The target is a helix-turn-helix transcriptional regulator from Burkholderiaceae, possibly a single domain of the full protein. Its binding site combines a helix and loop near the N-terminus with strands, loops and a helix from later in the chain.

Target sequence: MVRNKIEEAVAALRPKAAAQYLGMGESTLWRLAKDNPNFPKGRKITARMTVFIRAELDEYLASLSRAAA

Starting design, a 91-residue helical minibinder: SKEAIRELDKGKEEFVLAVQKRDLDALFSIMYRIMAKAVSQGISADMFRELRGLVSNAAKQGDQRELEIFAAAFYLEVQSVIEELERRLRQ

Structure prediction before any mutation:
Amino acid sequence: MVRNKIEEAVAALRPKAAAQYLGMGESTLWRLAKDNPNFPKGRKITARMTVFIRAELDEYLASLSRAAA
Amino acid sequence: SKEAIRELDKGKEEFVLAVQKRDLDALFSIMYRIMAKAVSQGISADMFRELRGLVSNAAKQGDQRELEIFAAAFYLEVQSVIEELERRLRQ
């Protein structure tokens, strides 16, 4: 059974969880990571694992709040 | 097996506590036990071996930020293995 996991203490999130954290779809996450220089690109931990650093996602959200102000 | 899934889930919880307590001896002991159980269930050790190396290097360098990132990655891999074993039980 797949469930949304709230792993608030972890420093890194898988792409699907990172997308959920930002309130978007995973395809949108990857498009922004590729095309938007202000969006976190993800970190390739191994050849088969890329994660998004929670602190970088938080900084991205903070940048959106500043721009809206 | 169901037994292996329970042991991996228990190990995952112990791993989180070891990270929070910054208990490196416990951390590496728990990683070893998790890797051994996963291999016993036919899971490749390659990913775990790579992640353990990253955790070990961060610990040796005293790089707490990297240690937390790589420990999170190890945790996520354990979750993936548990989910895979659960899928195998349903087939």

Every structure and binding outcome here is computed, not measured.

On binder helix 3, Met47, Glu50 and Leu51 gather around target Thr46. On binder helix 4, Glu66, Ile69, Phe70 and Ala73 cover target Arg43, Ile45 and Ile53, while binder Tyr75 and Leu76 reach target Glu7, Val10 and Arg14. All mutations are in the binder. Each variant is built on and compared with the reference, the best design so far.

Phe70His changes a ring that rests against target Arg43 and Ile45. Where this mutation is made, predicted affinity is preserved. His70 keeps the Ile45 contact but not the one with Arg43, suggesting that a smaller ring covers enough of this strand. The starting design remains the reference.

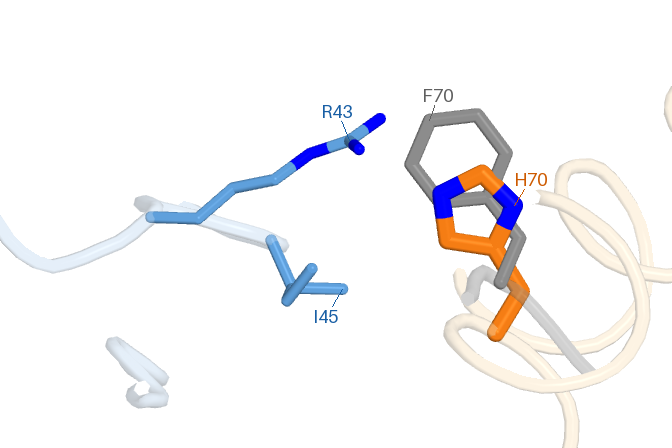
Phe70His beside target Arg43 and Ile45, with the old side chain gray, the new one orange and target residues blue. Throughout, dashed lines are the polar contacts of just the one model drawn; the text counts only contacts that most of the models share.

Asp46Trp+Gln79Gly replaces residues that only graze target Arg48 and Glu7, respectively. The pair is predicted to make no real difference to binding. Trp46 lies against Arg48, Gly79 has no lasting contact, and binder Ala72 settles against target Ala12. The added packing may be worth little, or glycine may offset it by loosening helix 4. Neither mutation is kept.

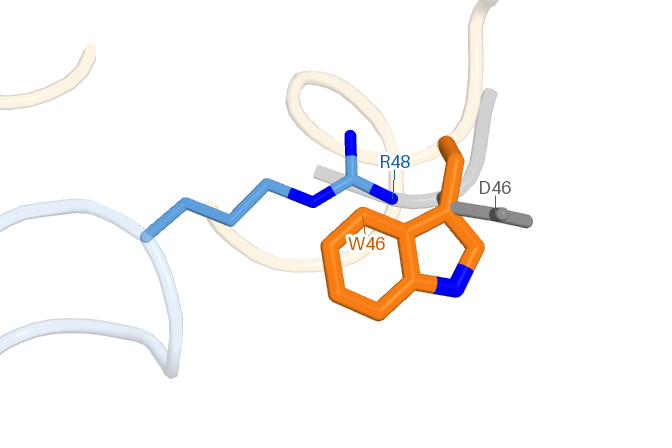
Asp46Trp with target Arg48.

Glu66Ser+Ala72Lys alters a glutamate salt-bridged to target Arg43 and an alanine that brushes target Val10, Ala11 and Ala12. The result is modelled as a far looser binder than the reference and is dropped. No reliable bound arrangement emerges. Losing the charge pair or crowding the target with a long lysine could each be responsible, and this variant cannot separate them.

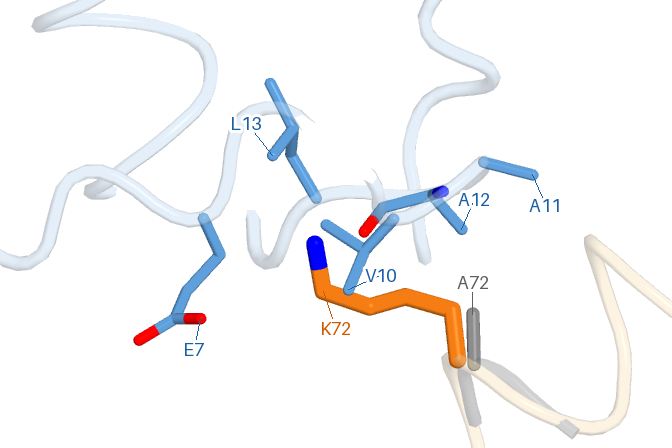
Ala72Lys, overlaid on the reference pose, with target Glu7, Val10, Ala11, Ala12 and Leu13.

In Lys12Leu+Met47Glu, the original helix 1 lysine has no steady partner, while the methionine lies against target Thr46 and Arg48. The prediction: a better binder. Leu12 touches target Arg3, and Glu47 hydrogen-bonds to Thr46 while still packing there. Binder Tyr75 gains a hydrogen bond to the Arg3 backbone and cedes target Val10 to binder Ala72. A carboxylate plausibly suits a hydroxyl with an arginine nearby, but neither mutation can be credited alone. Both enter the new reference.

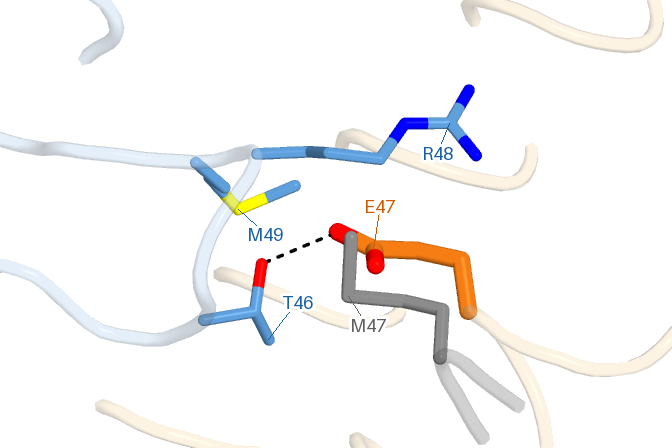
Met47Glu with target Thr46, Arg48 and Met49.

Ala72Gly removes a methyl group that now sits against target Val10 and Ala12. For this variant, computed association is on par with the reference. Gly72 only skims Val10. Binder Tyr75 regains Val10, binder Arg65 pairs with target Glu56, and binder Leu12 leaves target Arg3. The methyl appears dispensable, though the reference keeps alanine.

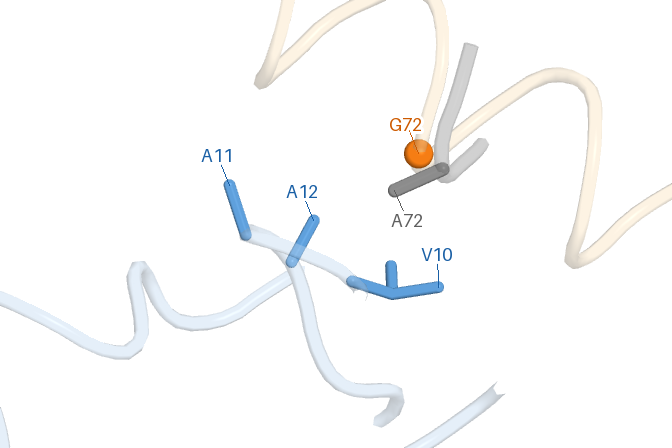
Ala72Gly with target Val10, Ala11 and Ala12.

Ala36Ser adds a hydroxyl on helix 2, at a position with no regular target contact. With it in place, expected affinity holds level. Serine also stays off the interface, which probably explains the indifference. It is not carried forward.

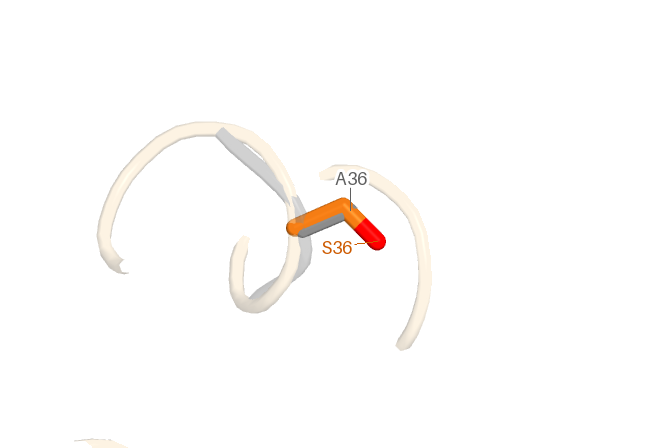
Ala36Ser, with no target residue near enough to draw.

Leu51Ala shortens a helix 3 side chain that leans on target Thr46. This mutation is predicted to make binding much worse, and it is discarded. The binder can no longer be placed on the target with confidence. Because the change stands alone, leucine's nonpolar bulk seems important, either for covering Thr46 or for holding the binder's helices in position.

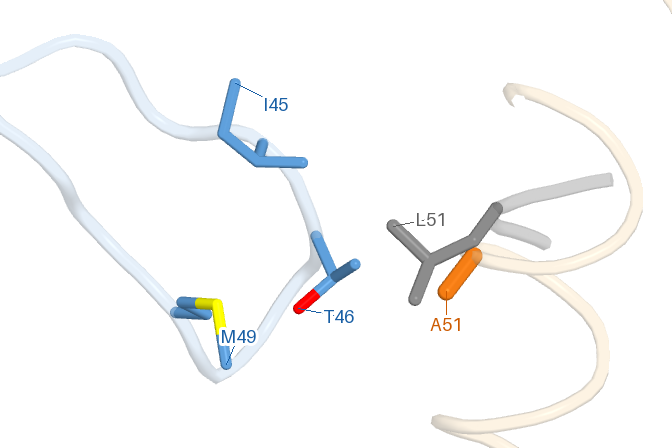
Leu51Ala with target Ile45, Thr46 and Met49.

Asp9Glu lengthens a helix 1 residue that forms a salt bridge with target Arg3 in the reference. The resulting binder is modelled as about equally tight. Glu9 has no stable partner, and binder Leu12 also loses Arg3, so contacts with this arginine appear to contribute little. Asp9 stays.

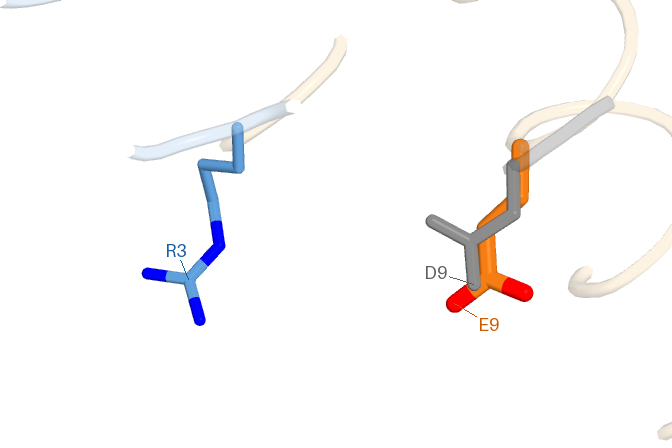
Asp9Glu with target Arg3.

Leu51Arg+Glu66Met replaces both the leucine against target Thr46 and the glutamate paired with target Arg43. Computed outcome: a far worse binder, with no trustworthy bound structure. Putting a charge in place of leucine may disrupt the same packing as Leu51Ala, and methionine cannot form the salt bridge. Their shares of the damage are unknown, and neither is kept.

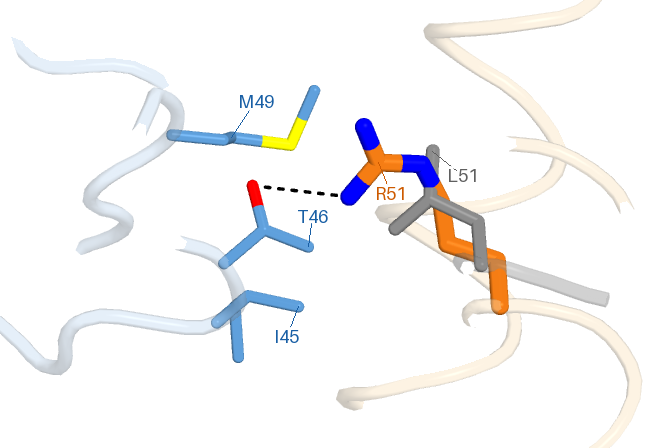
Leu51Arg with target Ile45, Thr46 and Met49.

Val78Ala trims a helix 4 residue that makes no consistent contact with the target. For the binder carrying it, predicted association is favored over the reference. Ala78 is also off the interface, but contacts shift elsewhere. Binder Arg65 forms a salt bridge with target Glu56, and binder Ala72 and Leu76 pick up target Ala11 and Leu13, respectively. Binder Leu12 and Tyr75 let go of target Arg3. A smaller side chain may let helix 4 seat differently, although no direct contact explains the gain. Val78Ala joins the reference.

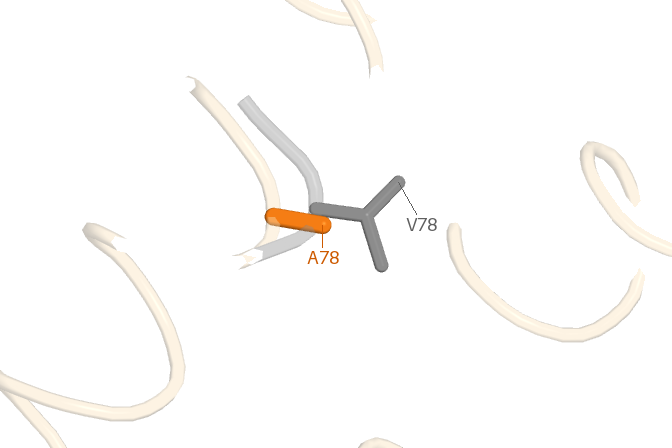
Val78Ala, with no target residue within drawing range.

Lys10Gln+Ala45Ser changes positions on helices 1 and 3, neither in steady touch with the target. Where both are made, modelled affinity is essentially unchanged. The new residues likewise find no partner, which may be why. Binder Val16 meets target Ile6, and binder Arg65 loses its bridge to target Glu56. The reference stands.

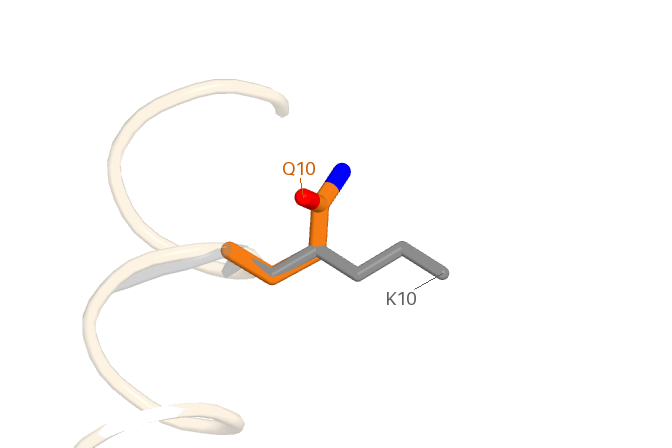
Lys10Gln, with the earlier binder overlaid on the variant's pose and no target residue close enough to show.

Glu14Asp shortens a helix 1 acid that has no persistent target partner. The binder is expected to bind much as before. Asp14 keeps the charge and remains unengaged, and a contact between binder Val16 and target Ile6 again brings no evident benefit. The mutation is set aside.

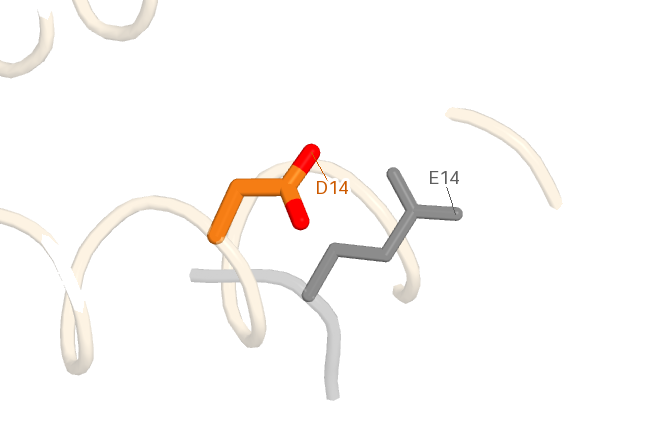
Glu14Asp, with no target residue close enough to appear.

Phe70His is next made on the current reference, where phenylalanine still lies over target Arg43 and Ile45. This variant is predicted to bind about as tightly as the reference. His70 retains Ile45 and this time hydrogen-bonds to Arg43. Both rings touch Ile45 in both backgrounds, so that may be the position's main job. Phe70 is retained.

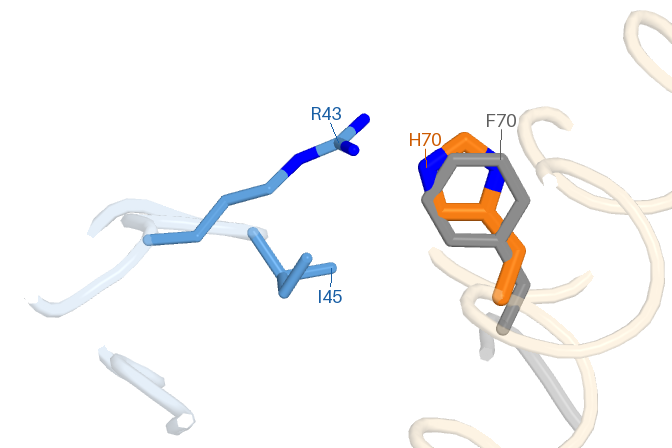
Phe70His with target Arg43 and Ile45.

Ala72Gln puts a longer, polar side chain where alanine nestles against target Ala11 and Ala12. In the prediction: a much worse binder. Gln72 contacts target Val10 instead, binder Leu76 loses target Leu13, and binder Val16 touches target Ile6. Glutamine probably needs more room than the target loop allows, disturbing the fit of helix 4. Lysine may have done the same earlier. The variant is dropped.

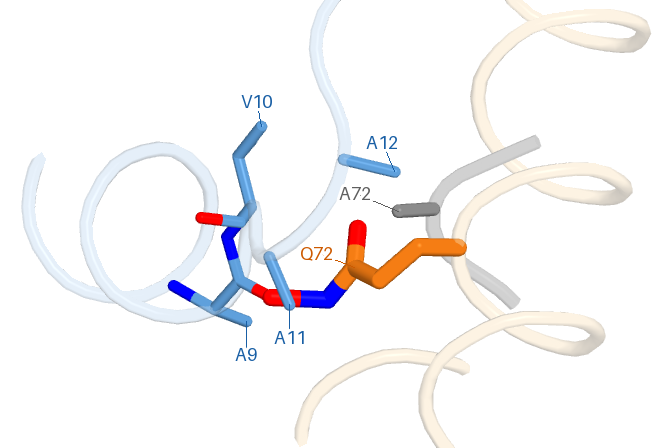
Ala72Gln with target Ala9, Val10, Ala11 and Ala12.

Ala72Gly, now in the Val78Ala background, removes the methyl facing target Ala11 and Ala12. Its computed association roughly matches that of the reference. Gly72 makes only light contact with target Val10 and Ala12. Staying small seems to matter more here than the packing alanine supplies. The reference is unchanged.

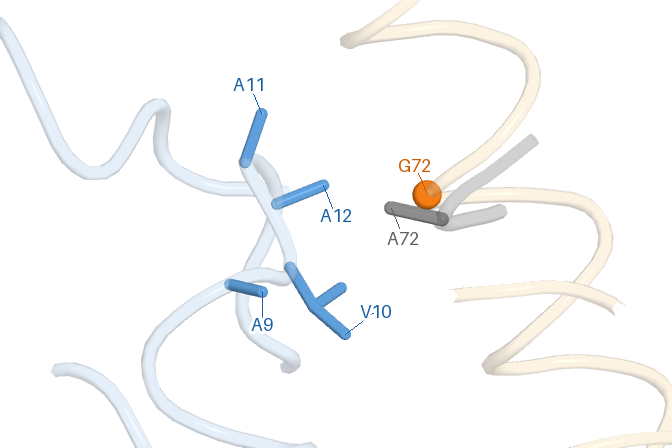
Ala72Gly with target Ala9, Val10, Ala11 and Ala12.

Arg49Asn+Gln64Trp replaces residues on helices 3 and 4 that lack sustained target contacts. With this pair, predicted affinity is maintained. Neither new side chain engages the target. Binder Glu13 and Val16 reach target Ile6 and binder Tyr75 reaches target Glu7, while binder Arg65 parts from target Glu56. These shifts seem minor or offsetting, and the pair is not adopted.

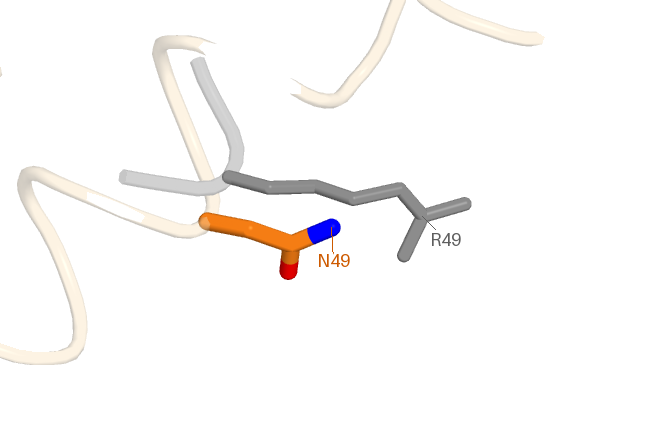
Arg49Asn, with no target residue near enough to include.

The best design overall is Lys12Leu+Met47Glu+Val78Ala. It is predicted to bind far better than the start, and its interface is modelled with confidence.

Final sequence: SKEAIRELDKGLEEFVLAVQKRDLDALFSIMYRIMAKAVSQGISADEFRELRGLVSNAAKQGDQRELEIFAAAFYLEAQSVIEELERRLRQ

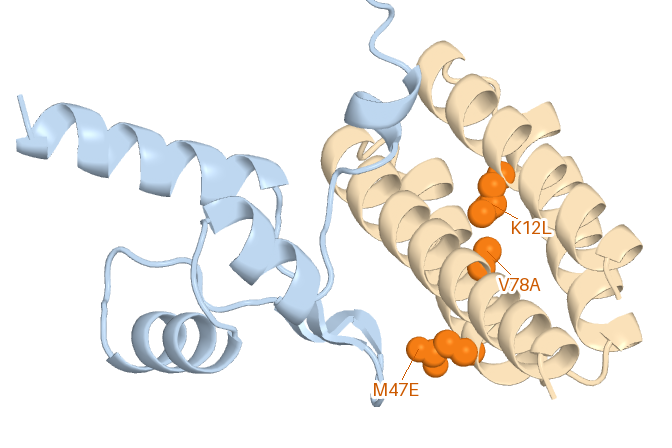
The final complex, with the target pale blue, the binder pale orange and side chains that differ from the start as orange spheres.

Against this target, the predictions favor an interface carried by binder helices 3 and 4. Around target Thr46, they favor a bulky, nonpolar leucine at binder position 51, next to Glu50. Binder Glu47 fits there too, hydrogen-bonding to Thr46 and forming a salt bridge with target Arg48 in the final model, though its benefit is seen only together with Leu12.

On helix 4, position 70 accepts either phenylalanine or histidine over target Ile45, and position 72 calls for alanine or glycine beside target Ala11 and Ala12. Alanine is favored over valine at 78, apparently indirectly. An acid at 66 opposite target Arg43 is prudent to keep, although it is never changed alone.

Other final contacts are untested by mutation. Binder Ile69 covers target Ile53, and binder Leu76 lies against target Leu13 and Arg14. Binder Ser80 hydrogen-bonds to Arg14, and binder Arg65 pairs with target Glu56, a bridge that comes and goes with little effect. From helix 1, Val16 meets target Lys5, while Gln20 touches target Glu8 and hydrogen-bonds to the target's Asn4 backbone.

The predictions argue against shrinking binder Leu51 or placing a long side chain at 72 and, less conclusively, against a charge at 51 or loss of the acid at 66. They show little reward for pursuing contacts with target Arg3 or Ile6.